# Antibody Fv contacts on a DUF961 domain-containing protein

The binder, an antibody Fv, covered a surface of a DUF961 domain-containing protein made up of several strands, their neighboring loops and the C-terminal tail. This surface mixed exposed hydrophobic side chains with charged ones. All structures and binding outcomes described here were computed by prediction, and none was measured.

Target sequence: MYKVVAIKNYEFTRDIIVESQNSKQQYTAFDDSDLIGNDQFSFVKEQEIYDCKLGILGEANPSGETFDVLSKEKVGKMNLLKVSNSDGDNFYLPATADIKIGSQIKLNVKRYDLLSVNNIINDRTL

Starting Fv: VH: QVQLQQSGPELVRPGVSVKISCKGSGYTFTDAEMHWVKQSHAESLEWIGVIDPEDGTTNYNQKFKDKATMTVDISSSTAYLELARLTSEDSAIYYCARDLSGLFFLDYWGQGTLVTVSS VL: DIVMTQTPKFLLVSAGDKVTITCKASQSVSGYLTWYQQKPGQSPKLLIYYVFLRYTGVPDRFTGSGYGTDFTFTISTVQAEDLAVYFCQQAGKNLLTFGGGTKVEIK

Folding the sequences together gives this model.
Amino acid sequence: MYKVVAIKNYEFTRDIIVESQNSKQQYTAFDDSDLIGNDQFSFVKEQEIYDCKLGILGEANPSGETFDVLSKEKVGKMNLLKVSNSDGDNFYLPATADIKIGSQIKLNVKRYDLLSVNNIINDRTL
Amino acid sequence: QVQLQQSGPELVRPGVSVKISCKGSGYTFTDAEMHWVKQSHAESLEWIGVIDPEDGTTNYNQKFKDKATMTVDISSSTAYLELARLTSEDSAIYYCARDLSGLFFLDYWGQGTLVTVSS
Amino acid sequence: DIVMTQTPKFLLVSAGDKVTITCKASQSVSGYLTWYQQKPGQSPKLLIYYVFLRYTGVPDRFTGSGYGTDFTFTISTVQAEDLAVYFCQQAGKNLLTFGGGTKVEIK
């Protein structure tokens, strides 16, 4: 569960700053649903709490942030790996043969992506 | 070991149809989407479309919507691409390619099927 | 529609050289860029996915980077077996789009 702290609009996209209600850590979630989707996240408002799923865009790096690979999860048509950071917050990566459940991965995180809000999925599919 | 085995080369006349097969093995066929890609020459890859074997849902590149038909036979773990009303512009290598994550990176490709349309 | 401009189209290099290939999208906010290698007479093979991640068995000399509309693929020390055509690929609005390819030859 995440509280929306702020919304920063750009020409075609927005950044949604969210606070984990578990860890109180903040993440900037990239939202491109207005550009490539059907405005699926237009209902999202500041100071409200939502069930959000965040993807990670990151580079493998031995000095990076550590994530524990917990399980596989299907989100819409996406097959994802659920991962957890040191604060106990969950994120998602693409399922591939090279990342095993129960392992750790170290990432230099470049961006967090807003994948779903209250089980409404940003339609990245074809 | 994941393998996508495609049907052999086709030499056909203009105006007929051809149906290319792609048999998946080494994984659960319904766990991944199947894409089709056209290669007209060494530096020209064009996406034709994707089919989800689990529910038969398809999405086509608009350029191929009246040319190509994608189907699957789950019982044989085989995807099919049918190309209609062939012309010389349809002469190419056609690949099937697997998308396990649904995030549109194609981790395994078939060997390709050469289609030659000659008058 | 998103146009992928891949440069250069051709590189003739020596073994041990650094190879840099660029893909630029005409517009993009999804940013999920993929790199494929196609050796002579073979099918394409996945090298880099999710902009940065190397697929299983891909050597460390292959790297991807970029953000937004500008993406770079690098071979740090090219080897003879790297003779291939390289393609970038992006997926966005219900369409997969490939770059025009870069042929890398080793002299």
């Amino acid at each position: 569960m995440y509280k929306v702290v702020a919304i920063k609009n750009y020409e075609f996209t927005r950044d949604i700053i969210v606070e984990s209600q578990n860890s109180k850590q903040q993440y900037t979630a990239f939202d491109d649903s207005d550009l490539i989707g059907n405005d699926q996240f237009s209902f999202v408002k500041e100071q409200e709490i939502y069930d959000c799923k965040l993807g990670i865009l990151g580079e493998a790096n031995p000095s990076g942030e550590t994530f524990d690979v917990l399980s596989k999860e299907k989100v819409g048509k996406m097959n994802l790996l659920k991962v957890s950071n040191s604060d106990g917050d969950n994120f998602y990566l693409p399922a591939t043969a090279d990342i095993k459940i129960g392992s750790q991965i170290k990432l230099n995180v470049k961006r967090y992506d807003l994948l779903s809000v209250n089980n409404i999925i940003n339609d990245r599919t074809l | 070991q994941v393998q996508l085995q495609q049907s052999g080369p086709e030499l056909v006349r203009p105006g007929v149809s051809v149906k290319i097969s792609c048999k998946g093995s080494g994984y659960t066929f319904t766990d991944a989407e199947m894409h089709w890609v056209k290669q007209s020459h060494a530096e020209s890859l064009e996406w034709i479309g994707v089919i989800d074997p689990e529910d038969g849902t398809t999405n086509y590149n608009q350029k191929f919507k009246d040319k190509a038909t994608m189907t699957v036979d789950i019982s044989s773990s085989t995807a099919y691409l049918e190309l209609a009303r062939l012309t010389s512009e349809d002469s190419a290598i056609y690949y099937c390619a697997r998308d396990l994550s649904g995030l549109f990176f194609l981790d395994y490709w078939g060997q390709g099927t050469l289609v030659t349309v000659s008058s | 529609d998103i146009v992928m401009t891949q440069t250069p189209k051709f590189l003739l290099v020596s073994a041990g050289d650094k190879v840099t290939i660029t893909c630029k999208a005409s517009q993009s906010v999804s940013g999920y860029l993929t790199w494929y290698q196609q050796k002579p007479g073979q099918s394409p093979k996945l090298l880099i996915y999710y902009v940065f991640l190397r697929y299983t068995g891909v050597p460390d000399r292959f790297t991807g980077s970029g953000y937004g509309t500008d993406f770079t693929f690098t071979i740090s020390t090219v080897q003879a077996e790297d003779l291939a055509v390289y393609f970038c690929q992006q997926a966005g609005k219900n369409l997969l789009t490939f770059g025009g390819g870069t042929k890398v030859e080793i002299k």

Numbering ran sequentially along each chain, without an antibody numbering scheme. Binder residues are marked heavy or light, and unmarked residues belong to the target. In the starting model, acidic residues of heavy CDR-H2 paired with K74 and K77, while heavy CDR-H3 reached N79, P94 and the tail from R124 to L126. Light CDR-L2 lay over L57. Each round made one or more substitutions in the template, meaning the best design up to that point, and was compared with it.

## The L57 strand and the tail

In round 1, heavy E33Q with light L53I was predicted to preserve the template's affinity for the target. Heavy residue 33, in CDR-H1, only grazed K77 whether it was charged or neutral. In CDR-L2, light L53 had brushed G58 and A60, and the isoleucine brushed G58 alone. Neither side chain made a substantial contact, and the starting design remained the template.

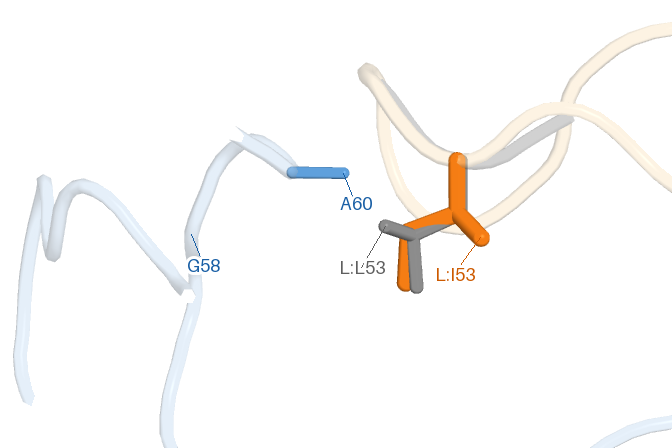
Light L53I beside G58 and A60, with the old side chain in gray, the new one in orange and target residues in blue. Here and below, any dashes link polar atoms that lie close in one sampled model; some don't hold up in repeat predictions, and the text doesn't count them.

In round 2, heavy E33Q with light N94D likely made the Fv a tighter binder than the template. Heavy Q33 now came near T125 and L126 as well as K77. In CDR-L3, light N94 had rested against L126, whereas the aspartate had no steady contact, but its neighbor light K93 gained a hydrogen bond to N38. A small rearrangement of that loop may have helped, although neither substitution was tested alone. Both were carried forward.

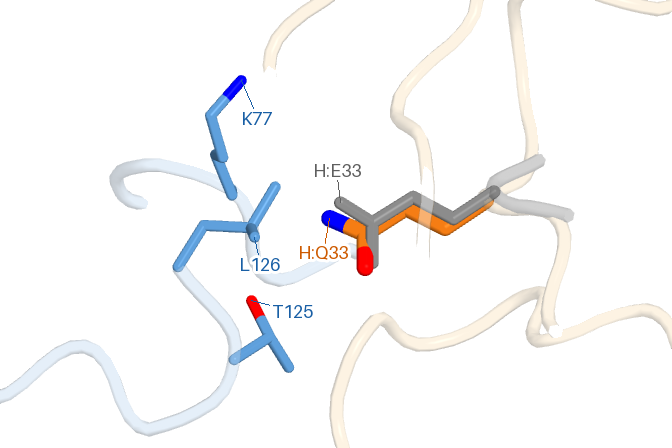
Heavy E33Q with K77, T125 and L126.

In round 3, the complex was expected to become more stable once the binder acquired heavy T58N and light Y50W, Y55H and G92L. Light W50 kept the tyrosine's contacts with L57 and P94, offering a broader ring to this hydrophobic patch. Light L92 reached I36, where the glycine had only skimmed R124. Heavy residue 58 stayed at the edge of L126, and light residue 55 had no steady contact before or after. Heavy Q33 also settled against L126. Added nonpolar contact was a plausible cause, but no single substitution could be credited. All four entered the template.

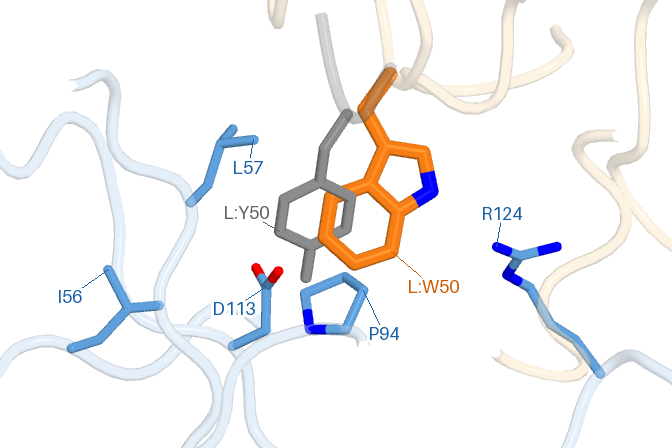
Light Y50W among I56, L57, P94, D113 and R124.

In round 4, the predicted effect of light Y32F on binding was unfavorable. Both rings at this CDR-L1 position lay against R124, so the contacts did not explain the loss. The missing hydroxyl may have mattered in these polar surroundings, though it had no steady hydrogen bond in this template. Tyrosine was kept.

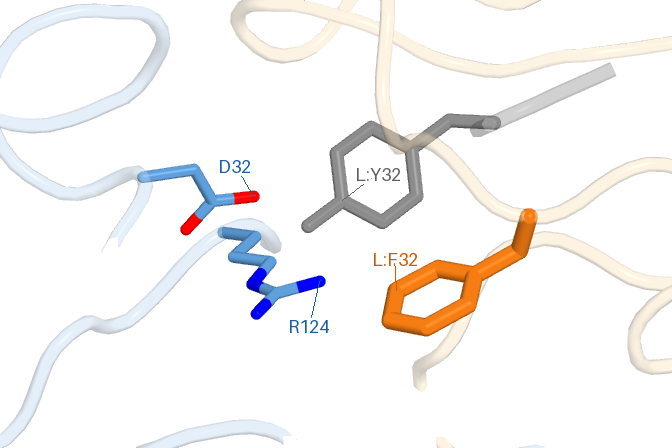
Light Y32F near D32 and R124.

In round 5, with light L53I alone, the binder was modelled as holding the target more firmly. The leucine had only grazed G58, while the isoleucine fitted against L57, G58 and E59. Its branch close to the backbone may have suited the shallow surface around that glycine. Elsewhere, heavy L103 and light D94 gained backbone hydrogen bonds to R124, and light S28 met L35. The same substitution had been part of a neutral pair in round 1, so its value apparently depended on the rest of the binder. It joined the template.

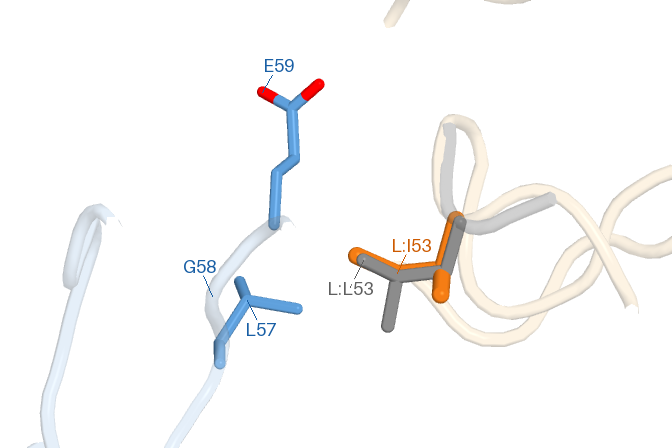
Light L53I with L57, G58 and E59.

## CDR-H3 and the surrounding loops

In round 6, heavy S101N and G102T with light L92A and D94N were predicted to reduce affinity sharply. Heavy N101 stayed on P94, but exchanged the serine's backbone pairing with N79 for a hydrogen bond to the A95 backbone. Heavy T102 lost the glycine's backbone bond to T125, instead lying against K77 and T125 and bonding to the K77 backbone. Light A92 lost the leucine's slight contacts with L35, I36 and R124, and light N94 bonded to the T125 backbone in place of R124.

Heavy Q33 also lost its bond to the K77 backbone, and heavy T57 left K77 and L126. New contacts, including those of light Y32 with I36 and R124, evidently did not compensate. Larger side chains may have disturbed the close fit of CDR-H3, but the causes could not be separated. The template stood.

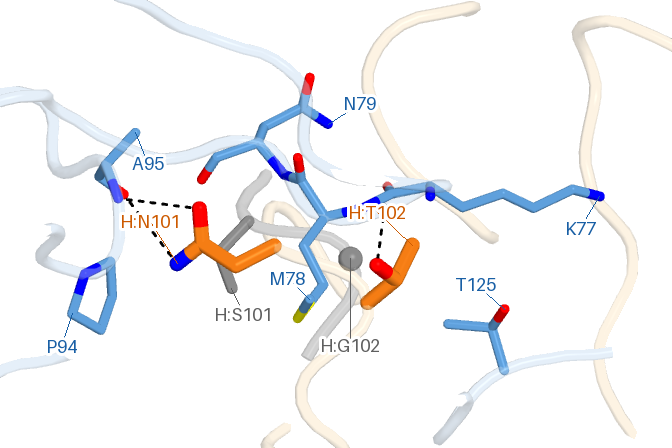
Heavy S101N and G102T among K77, M78, N79, P94, A95 and T125.

In round 7, heavy T57I, G102T and L103D with light F52H likely made the Fv a far looser binder. The variant could not be placed reliably on the target, so only the old contacts were informative. Heavy T57 had touched K77 and L126, heavy G102 had bonded to T125, and light F52 had covered L57, E59 and K110. Heavy L103 had rested on M78 and P94, a nonpolar site where an aspartate would probably be costly to bury. None of these substitutions was kept.

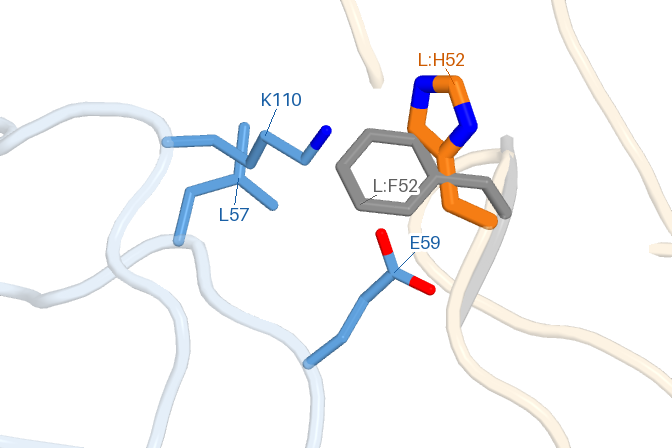
Light F52H laid onto the earlier design's pose, with L57, E59 and K110.

## The rim near L35, D32 and L126

In round 8, a binder carrying light V29I was expected to form a complex about as stable as before. Neither side chain at this CDR-L1 position had a steady target contact, so the extra carbon probably had little to act on. Valine stayed.

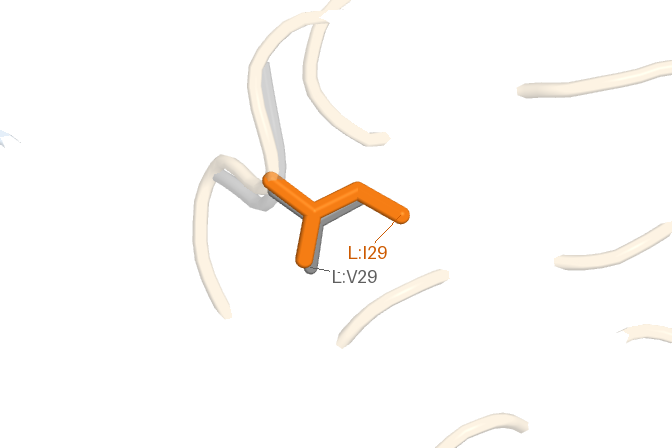
Light V29I, with no target residue close enough to be drawn.

In round 9, the computed effect of heavy N58D on binding was essentially null. Asparagine and aspartate both only brushed L126, and the added charge found no partner. Light K93 gained a hydrogen bond to the I36 backbone without an evident benefit. The template was unchanged.

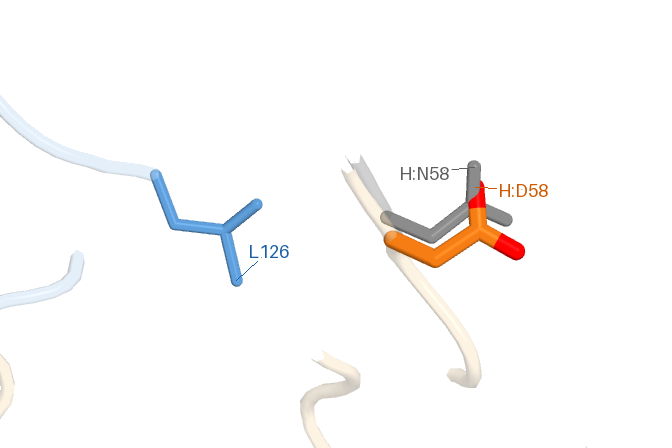
Heavy N58D beside L126.

In round 10, with light S28T, the binder was predicted to hold the target much less firmly. The serine had sat against L35, but the threonine scarcely reached it. Light S30 gained packing on D32, while the heavy chain lost hydrogen bonds from Q33 to K77, G102 to T125 and L103 to R124. The added methyl may have altered how the whole Fv sat, since the local change alone hardly explained so large a loss. Serine was retained.

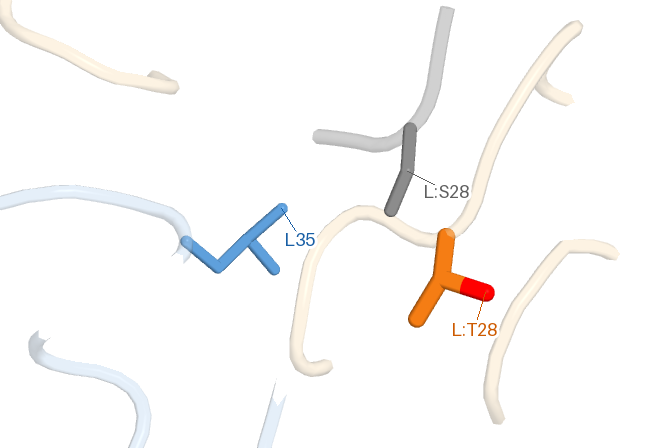
Light S28T beside L35.

In round 11, light Y32A was predicted to reduce affinity greatly. In this template, the tyrosine hydrogen-bonded to D32 and lay against D32 and R124, whereas alanine made only glancing contact with R124. The heavy chain lost the same hydrogen bonds as in round 10, and gains for light R54 with E59 and light L92 with I36 did not make up the difference. Together with round 4, this suggested that both the ring and its hydroxyl were useful. Tyrosine again stayed.

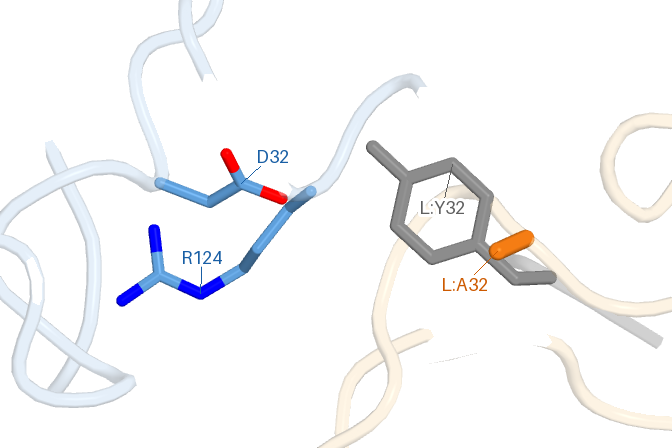
Light Y32A near D32 and R124.

## Charged sites across the interface

In round 12, heavy D55Y likely left the Fv a much looser binder. The aspartate had formed a salt bridge with K77, and the variant had no dependable modelled position on the target. Because this substitution was made alone, it pointed to a need for a compact acidic side chain here, although lost charge and added bulk could not be distinguished. It was discarded.

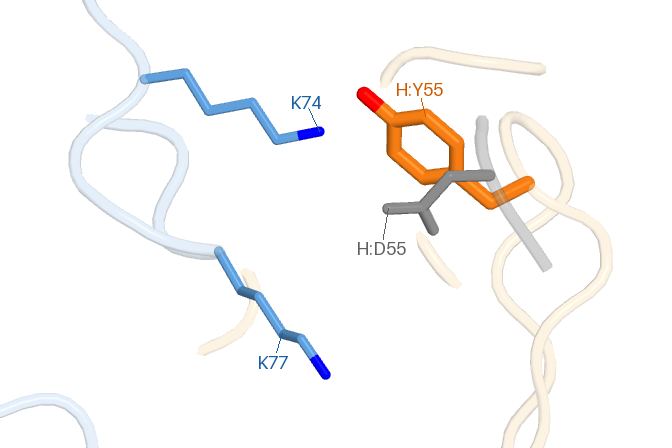
Heavy D55Y near K74 and K77.

In round 13, the complex was expected to be far less stable with heavy E54Y and S101V and light Y32W and L92I. Heavy Y54 gave up the glutamate's salt bridge with K74 and found no steady replacement. Heavy V101 preserved the serine's contacts with N79 and P94. Light W32 lay against L115 and R124 but lost D32, and light I92 lost the leucine's marginal contacts.

The Fv shifted on the target, gaining light-chain contacts with L35, D32 and I56 while losing heavy-chain contacts with K77 and T96. Loss of the polar anchors at K74 and D32 was a reasonable, unproven explanation. The template was kept.

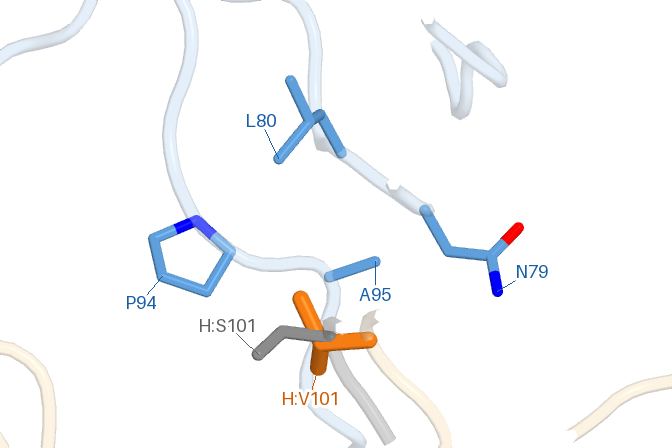
Heavy S101V with N79, L80, P94 and A95.

In round 14, the predicted effect of light T56E on binding was unfavorable. The threonine, in CDR-L2, had touched and hydrogen-bonded to D98. Glutamate only skimmed A97, probably because its negative charge was repelled by D98. Light Y67 gained contact with F30, but the backbone bonds from heavy G102 to T125 and light D94 to R124 disappeared. Threonine remained.

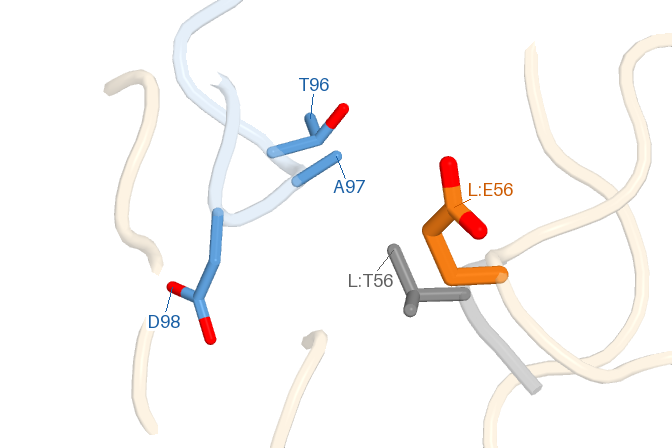
Light T56E near T96, A97 and D98.

In round 15, with heavy F105R and light K93E, the binder was modelled as holding the target far less firmly. No reliable arrangement of the complex emerged. Heavy F105 had rested on P94, a poor partner for a charged arginine. Light K93 had lain along I36 and R124 and hydrogen-bonded to N38, and glutamate could neither match its reach nor donate that bond. Either change might have been responsible, and neither was adopted.

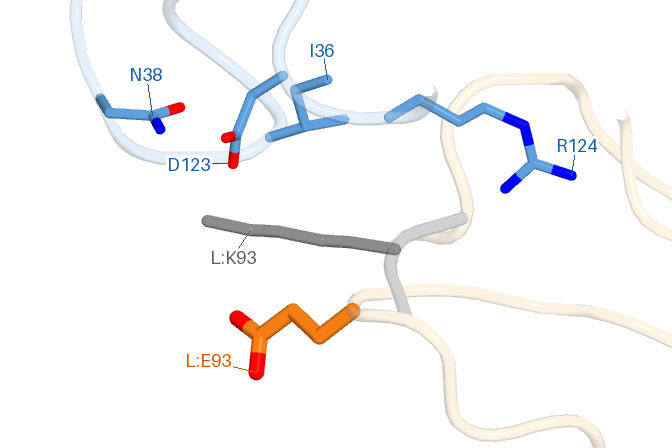
Light K93E among I36, N38, D123 and R124.

## What the target favored

The best design was the round 5 template, which was predicted to bind far better than the starting Fv and had a confidently modelled interface. It carried heavy E33Q and T58N and light Y50W, L53I, Y55H, G92L and N94D.

Final Fv: VH: QVQLQQSGPELVRPGVSVKISCKGSGYTFTDAQMHWVKQSHAESLEWIGVIDPEDGTNNYNQKFKDKATMTVDISSSTAYLELARLTSEDSAIYYCARDLSGLFFLDYWGQGTLVTVSS VL: DIVMTQTPKFLLVSAGDKVTITCKASQSVSGYLTWYQQKPGQSPKLLIYWVFIRHTGVPDRFTGSGYGTDFTFTISTVQAEDLAVYFCQQALKDLLTFGGGTKVEIK

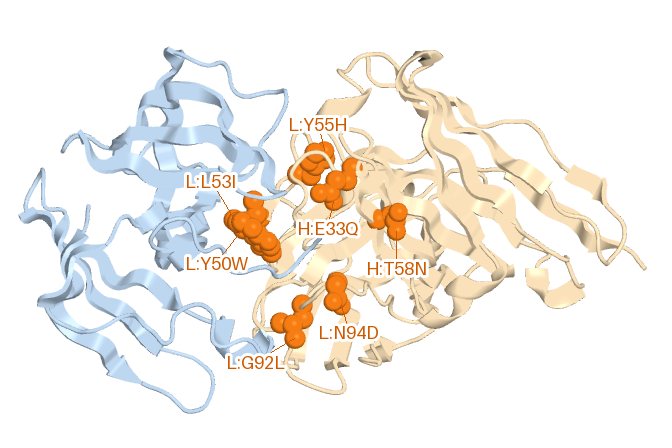
The whole final complex, with the target in pale blue, the binder in pale orange and side chains that differ from the start as orange spheres.

The predictions favored acidic side chains at heavy 52, 54 and 55 facing K74 and K77, with the most direct evidence for heavy D55. The patch formed by L57, M78 and P94 suited hydrophobic and aromatic residues, supplied by heavy L103 and F105 and light W50, F52 and I53. Of these, only light I53 was shown to improve the prediction on its own. Small heavy S101 and G102 accompanied close backbone bonding to N79 and T125, and heavy F104 covered the end of the tail.

Around the edge, the predictions favored tyrosine at light 32 between D32 and R124, serine at light 28 beside L35, and a neutral hydrogen-bond donor at light 56 facing D98. Light K93 provided a long side chain reaching I36 and N38. Conservative changes at light 29 and heavy 58 made little difference. The models argued against replacing the CDR-H2 acids with aromatics or placing an acid beside D98 and, less directly, against enlarging the tip of CDR-H3 or putting charges against P94.